A binder for this site had to cover a greasy patch of leucine, isoleucine, methionine and phenylalanine while accommodating the aspartate, glutamine and arginine beside it. Burying hydrocarbon is favorable, but burying a polar group without a partner is costly. The site belonged to YhcF, a GntR-family DNA-binding transcriptional regulator from Burkholderiaceae, and the binder was a nanobody. All structures and binding outcomes here came from computation, and none from measurement.

Target sequence: MVPLAIADQMEEAIRDGRLCTGDRLPTQRALADDLGFHLNTINAAFREAARRGLIESRTRRGSVVSATP

Starting nanobody, numbered sequentially rather than by an antibody scheme: EVQLVESGGGLVQPGGSLRLSCAASGFTFDDHAMSWVRQAPGKGLEWVAVISSGIGYIDYVDSVKGRFTISRDNAKKSLYLQMNSLRAEDTAVYYCARRIRGYYRDVSDDTIVRGQGTLVTVSS

Initially, the binder's CDR2 loop laid Ile55 against target Met10 and Leu31, and Tyr57 against target Ile6, Gln9, Leu35 and Phe37. In CDR3, Tyr103 and Tyr104 also met target Phe37. Each round mutated the template, meaning the best design so far.

## Round 1: positions 33, 58 and 102

The binder bearing alanine 33 to methionine, isoleucine 58 to alanine and glycine 102 to isoleucine was predicted to stick far worse than the template. The backbones of Ala33 and Ile58 had hydrogen-bonded to target Asp34 and Gln9, respectively, while Gly102 grazed target Leu35 and Gly36. The variant could not be placed reliably, perhaps because enlarging two small residues crowded the interface.

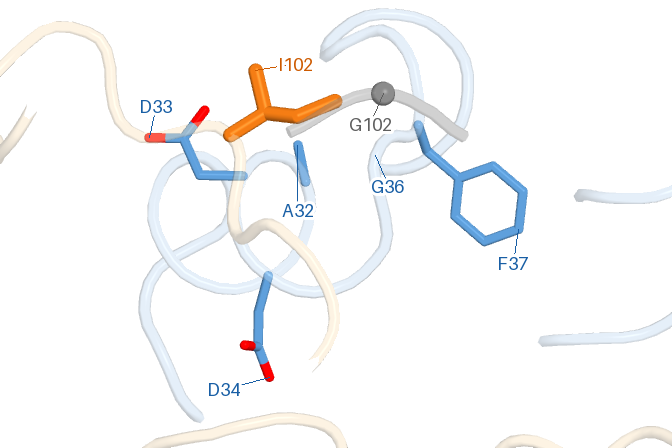
Glycine 102 to isoleucine, overlaid on the earlier pose near target Gly36 and Phe37, with the old residue gray, the new one orange and the target blue. Only one of the repeated predictions is pictured each time, with dashes for its possible hydrogen bonds; a bond that most other predictions lack is treated as absent in the text.

## Round 2: positions 58, 99 and 104

As a result of isoleucine 58 to tryptophan, arginine 99 to lysine and tyrosine 104 to asparagine, predicted affinity fell. Trp58 kept the backbone bond to target Gln9 and added packing there, but Lys99 lost arginine's bonds to the backbone of target Asp33 and Asp34. Asn104 gave up packing against target Leu35 and Phe37, plausibly a costly loss, and its backbone bond shifted from target Leu35 to Gly36.

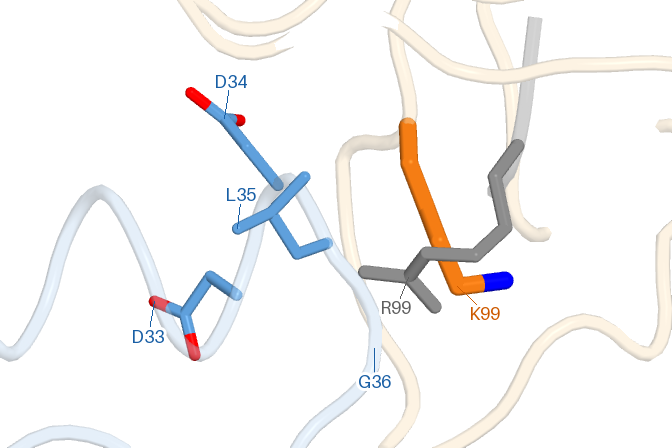
Arginine 99 to lysine, beside target Asp33, Asp34, Leu35 and Gly36.

## Round 3: positions 31, 55 and 99

Mutating aspartate 31 to lysine, isoleucine 55 to glutamine and arginine 99 to phenylalanine left a far weaker predicted binder. No trustworthy pose emerged. Polar glutamine probably suited target Met10 and Leu31 less well than isoleucine had, and phenylalanine could not supply arginine's side-chain hydrogen bonds.

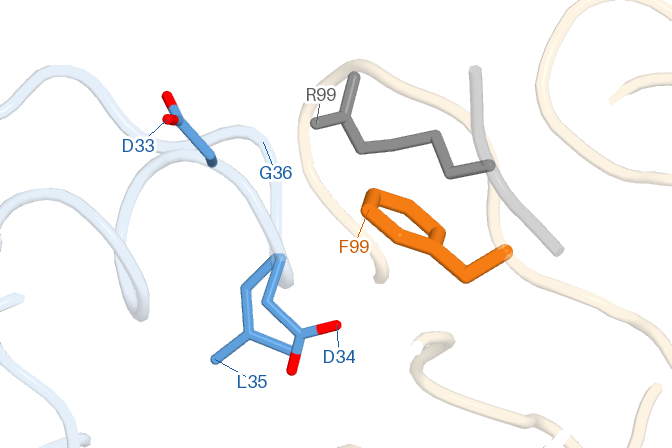
Arginine 99 to phenylalanine, with target Asp33, Asp34 and Leu35.

## Round 4: positions 33 and 58

The bottom line on alanine 33 to tyrosine and isoleucine 58 to histidine was much poorer predicted binding. Both original residues had bonded through their backbones, and the variant's placement was uncertain. With the backbone at position 33 so close to target Asp34, a ring may not have fitted.

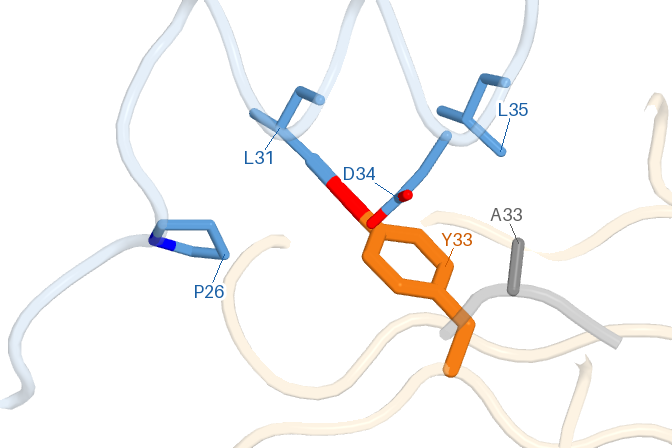
Alanine 33 to tyrosine, near target Pro26, Leu31, Asp34 and Leu35.

## Round 5: positions 57, 99 and 103

The variant with tyrosine 57 to arginine, arginine 99 to serine and tyrosine 103 to phenylalanine showed sharply reduced binding in the prediction. Its contacts could not be assigned. Tyr57 had covered target Ile6, Leu35 and Phe37, a nonpolar surface likely to disfavor a charged replacement.

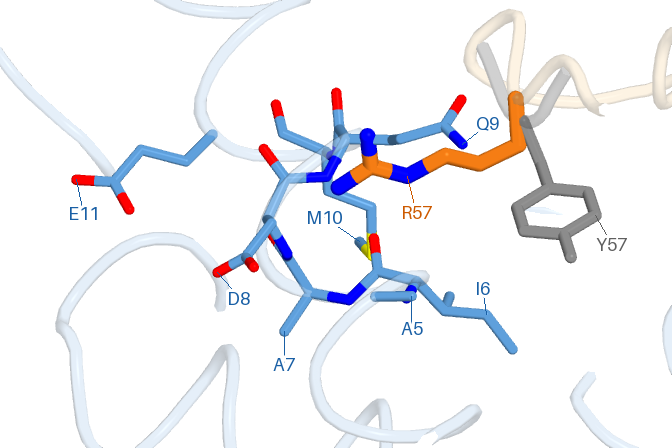
Tyrosine 57 to arginine, laid onto the earlier pose near target Ile6, Gln9 and Met10.

## Round 6: positions 57, 102 and 103

The binder bearing tyrosine 57 to isoleucine, glycine 102 to leucine and tyrosine 103 to asparagine was expected to hold far less well than the template. Two rings that had touched target Phe37 were gone, and no dependable pose remained. Isoleucine, though hydrophobic, may have lacked tyrosine's reach.

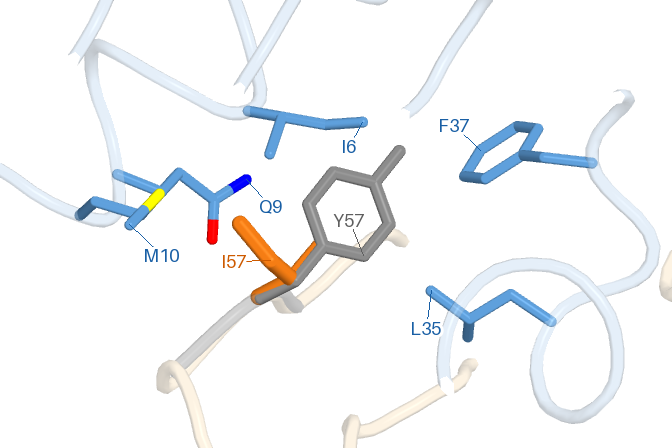
Tyrosine 57 to isoleucine, overlaid on the earlier pose with target Ile6, Leu35 and Phe37.

## Round 7: positions 33 and 100

With alanine 33 to serine and isoleucine 100 to arginine, predicted affinity was gained. Ser33 kept the backbone bond to target Asp34 and added another through its hydroxyl, a compact donor well suited to a carboxylate. Position 100 made no lasting contact before or after, so serine was the likelier contributor, though it was not tested alone. Both mutations entered the template.

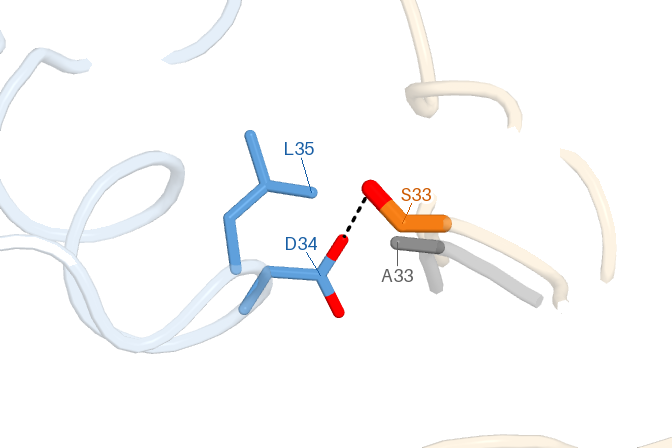
Alanine 33 to serine, beside target Asp34 and Leu35.

## Round 8: positions 53, 56 and 104

Changing serine 53 to methionine, glycine 56 to arginine and tyrosine 104 to alanine left a much weaker binder in the model. It had no reliable placement. Ser53 and Gly56 had only brushed the target and may have had little room to grow, while alanine removed the ring covering target Leu35 and Phe37.

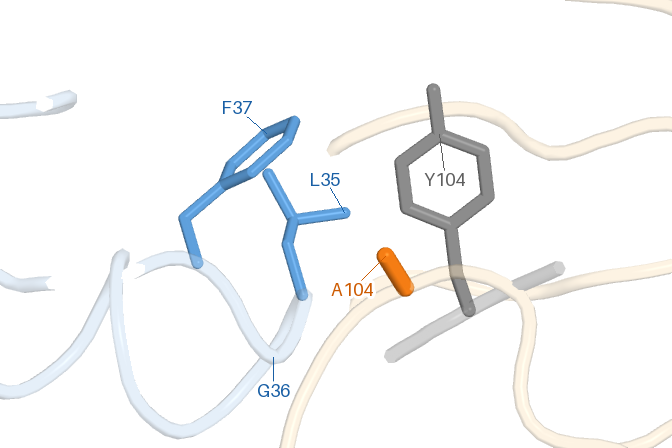
Tyrosine 104 to alanine, laid onto the earlier pose near target Leu35, Gly36 and Phe37.

## Round 9: positions 33, 56 and 57

For serine 33 to tryptophan, glycine 56 to asparagine and tyrosine 57 to leucine, the computed verdict was far poorer binding. The new contacts were unresolved. Losing the hydroxyl bonded to target Asp34, or the ring against target Ile6, Gln9 and Phe37, could have contributed.

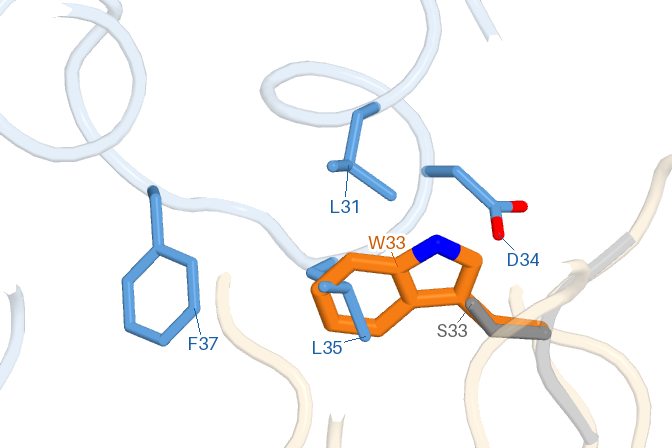
Serine 33 to tryptophan, superimposed on the earlier pose near target Leu31, Asp34 and Leu35.

## Round 10: positions 53, 57 and 104

The variant carrying serine 53 to glycine, tyrosine 57 to histidine and tyrosine 104 to valine showed greatly reduced predicted binding. No convincing complex formed. Both tyrosines had rested on target Phe37, and their smaller replacements probably covered less of that surface.

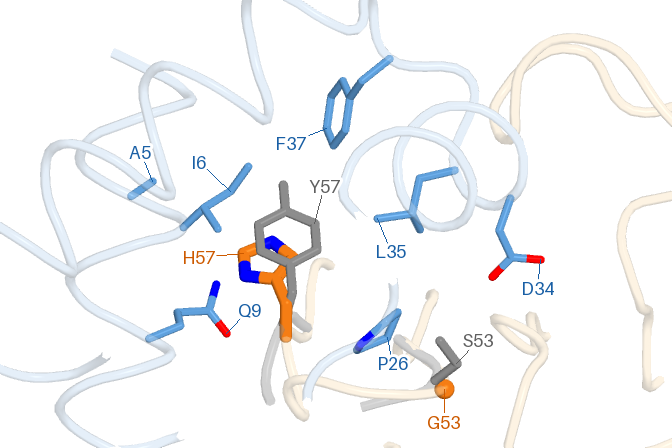
Tyrosine 57 to histidine and serine 53 to glycine, overlaid on the earlier pose with target Ile6, Pro26, Asp34 and Phe37.

## Round 11: positions 31, 99 and 101

The binder bearing aspartate 31 to tyrosine, arginine 99 to isoleucine and arginine 101 to tyrosine was predicted to stick better than the template. Positions 31 and 99 only grazed target Asp34 before and after, and position 101 had no steady partner, so the contacts did not explain the gain. Arg99 had already lost its initial hydrogen bonds in this template. All three mutations were carried forward.

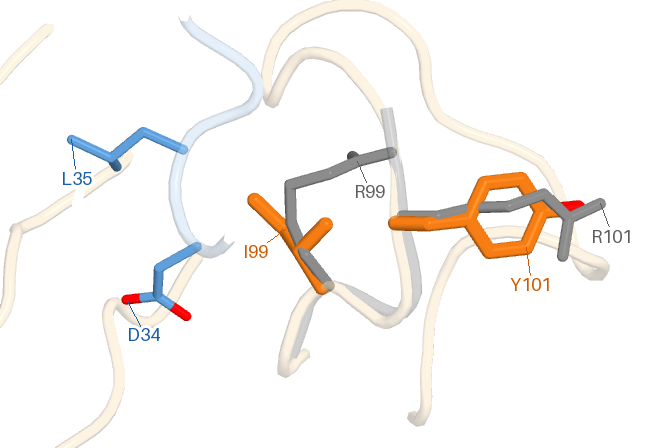
Arginine 99 to isoleucine and arginine 101 to tyrosine, with target Asp34 and Leu35.

## Round 12: positions 33, 55 and 56

As a result of serine 33 to glycine, isoleucine 55 to threonine and glycine 56 to valine, much predicted affinity was lost. Gly33 retained only the backbone bond to target Asp34. Thr55 left target Met10, Leu31 and Phe46 and made a backbone bond to target Arg18, while Val56 settled against target Leu19 and Leu31. Gains elsewhere, including bonds from binder Ser53 to target Asp34, apparently could not compensate.

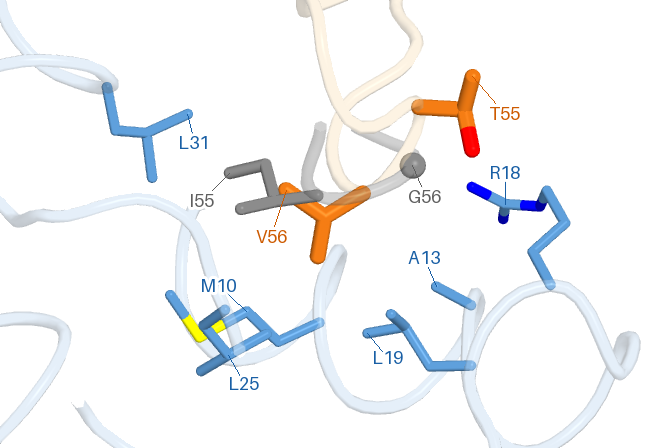
Isoleucine 55 to threonine and glycine 56 to valine near target Met10, Arg18, Leu19 and Leu31, with the old binder laid onto the new pose.

## Round 13: positions 29, 52 and 111

Mutating phenylalanine 29 to aspartate, serine 52 to asparagine and threonine 111 to asparagine left a stronger predicted binder. Ser52 had skimmed target Leu35, whereas the longer Asn52 hydrogen-bonded to target Asp34, a plausible source of the gain. Positions 29 and 111 made no steady contact. Elsewhere, binder Tyr31 gained packing on target Pro26, the Gly56 backbone bonded to target Arg18, and target Leu35 exchanged packing with binder Ser33 for Tyr57. This variant became the template.

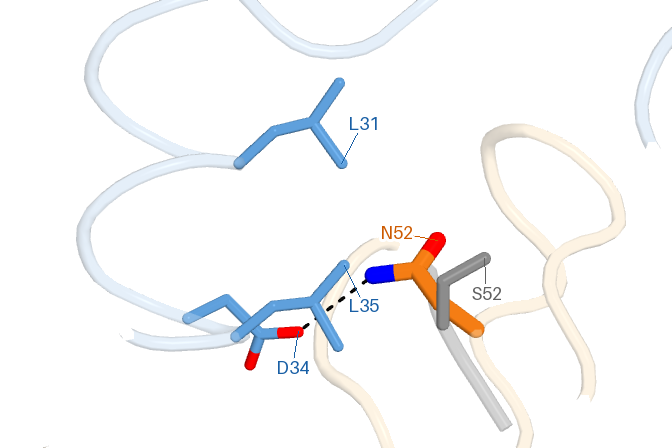
Serine 52 to asparagine, beside target Leu31, Asp34 and Leu35.

## Round 14: positions 52, 56 and 103

The bottom line on asparagine 52 to isoleucine, glycine 56 to tryptophan and tyrosine 103 to phenylalanine was far poorer modelled binding. Ile52 traded the bond to target Asp34 for packing on target Leu31 and Leu35. Trp56 lost the backbone bond to target Arg18 and covered target Ile6, Met10, Leu19 and Leu31, apparently displacing binder Ile55 toward that arginine. Phe103 still touched target Phe37. New hydrophobic contacts thus came at the expense of established ones.

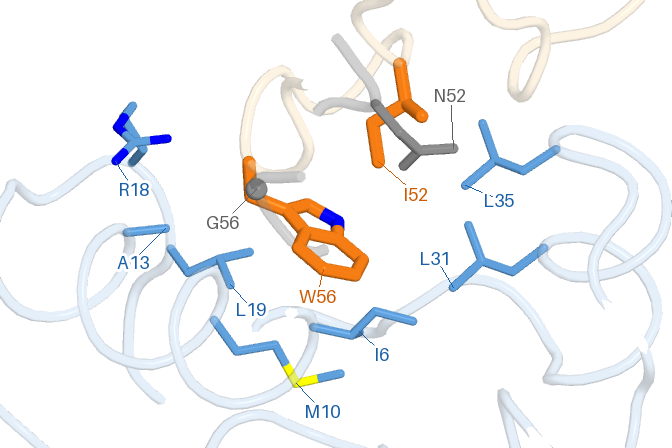
Glycine 56 to tryptophan and asparagine 52 to isoleucine, with target Met10, Arg18, Leu31 and Leu35.

## Round 15: positions 31, 55 and 58

The variant with tyrosine 31 to isoleucine, isoleucine 55 to tyrosine and isoleucine 58 to asparagine showed much reduced computed binding. Ile31 kept target Pro26 but lost target Ala30. Tyr55 touched target Leu31 and Phe46 but no longer Met10 or Pro26, suggesting that a flat ring fitted less well than a branched chain. Asn58 preserved the backbone bond to target Gln9, while binder Tyr57 lost target Ile6.

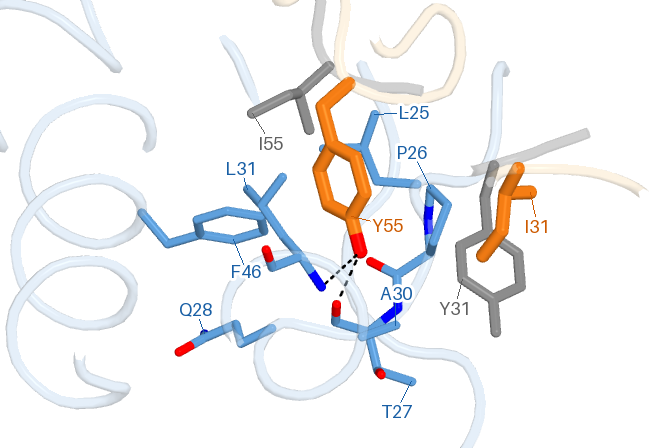
Isoleucine 55 to tyrosine and tyrosine 31 to isoleucine, near target Pro26, Ala30, Leu31 and Phe46.

## Round 16: positions 52, 54 and 57

The binder bearing asparagine 52 to arginine, glycine 54 to isoleucine and tyrosine 57 to phenylalanine was predicted to stick far worse than the template. Its pose was unreliable. Arginine may have been too long to replace asparagine at target Asp34, and isoleucine too bulky where glycine had brushed target Leu19, Leu25 and Pro26. The effect of removing the Tyr57 hydroxyl could not be separated out.

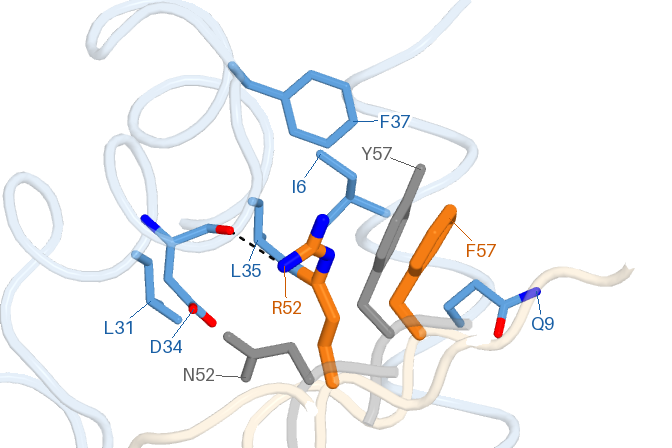
Tyrosine 57 to phenylalanine and asparagine 52 to arginine, with target Ile6, Gln9, Asp34 and Leu35.

## The resulting design

The best design came from round 13 and retained the mutations of rounds 7 and 11. It was predicted to bind far better than the starting nanobody, with a confidently modelled interface.

Final sequence: EVQLVESGGGLVQPGGSLRLSCAASGFTDDYHSMSWVRQAPGKGLEWVAVINSGIGYIDYVDSVKGRFTISRDNAKKSLYLQMNSLRAEDTAVYYCARIRYGYYRDVSDDNIVRGQGTLVTVSS

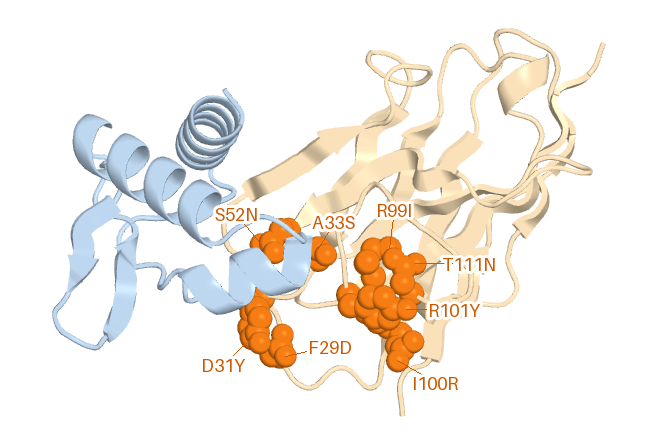
The whole final complex, with the target pale blue, the binder pale orange and side chains that differ from the start as orange spheres.

Because mutations came in groups, preferences at single positions remained inferences. For the hydrophobic patch, the predictions favored a branched Ile55 against target Met10, Pro26, Leu31 and Phe46. They also favored aromatic rings: Tyr57 on target Ile6, Gln9 and Leu35, Tyr103 and Tyr104 around target Phe37, and Tyr31 on target Pro26 and Ala30.

For target Asp34, they favored compact hydrogen-bond donors, Ser33 and Asn52. Backbone bonds from binder Gly56, Ile58 and Tyr104 to target Arg18, Gln9 and Leu35, respectively, completed the interface, and arginine at binder position 99 was dispensable. The predictions disfavored variants that put bulk at position 33, enlarged the glycines at 54, 56 or 102, or replaced Ile55 or the tyrosines at 57, 103 and 104.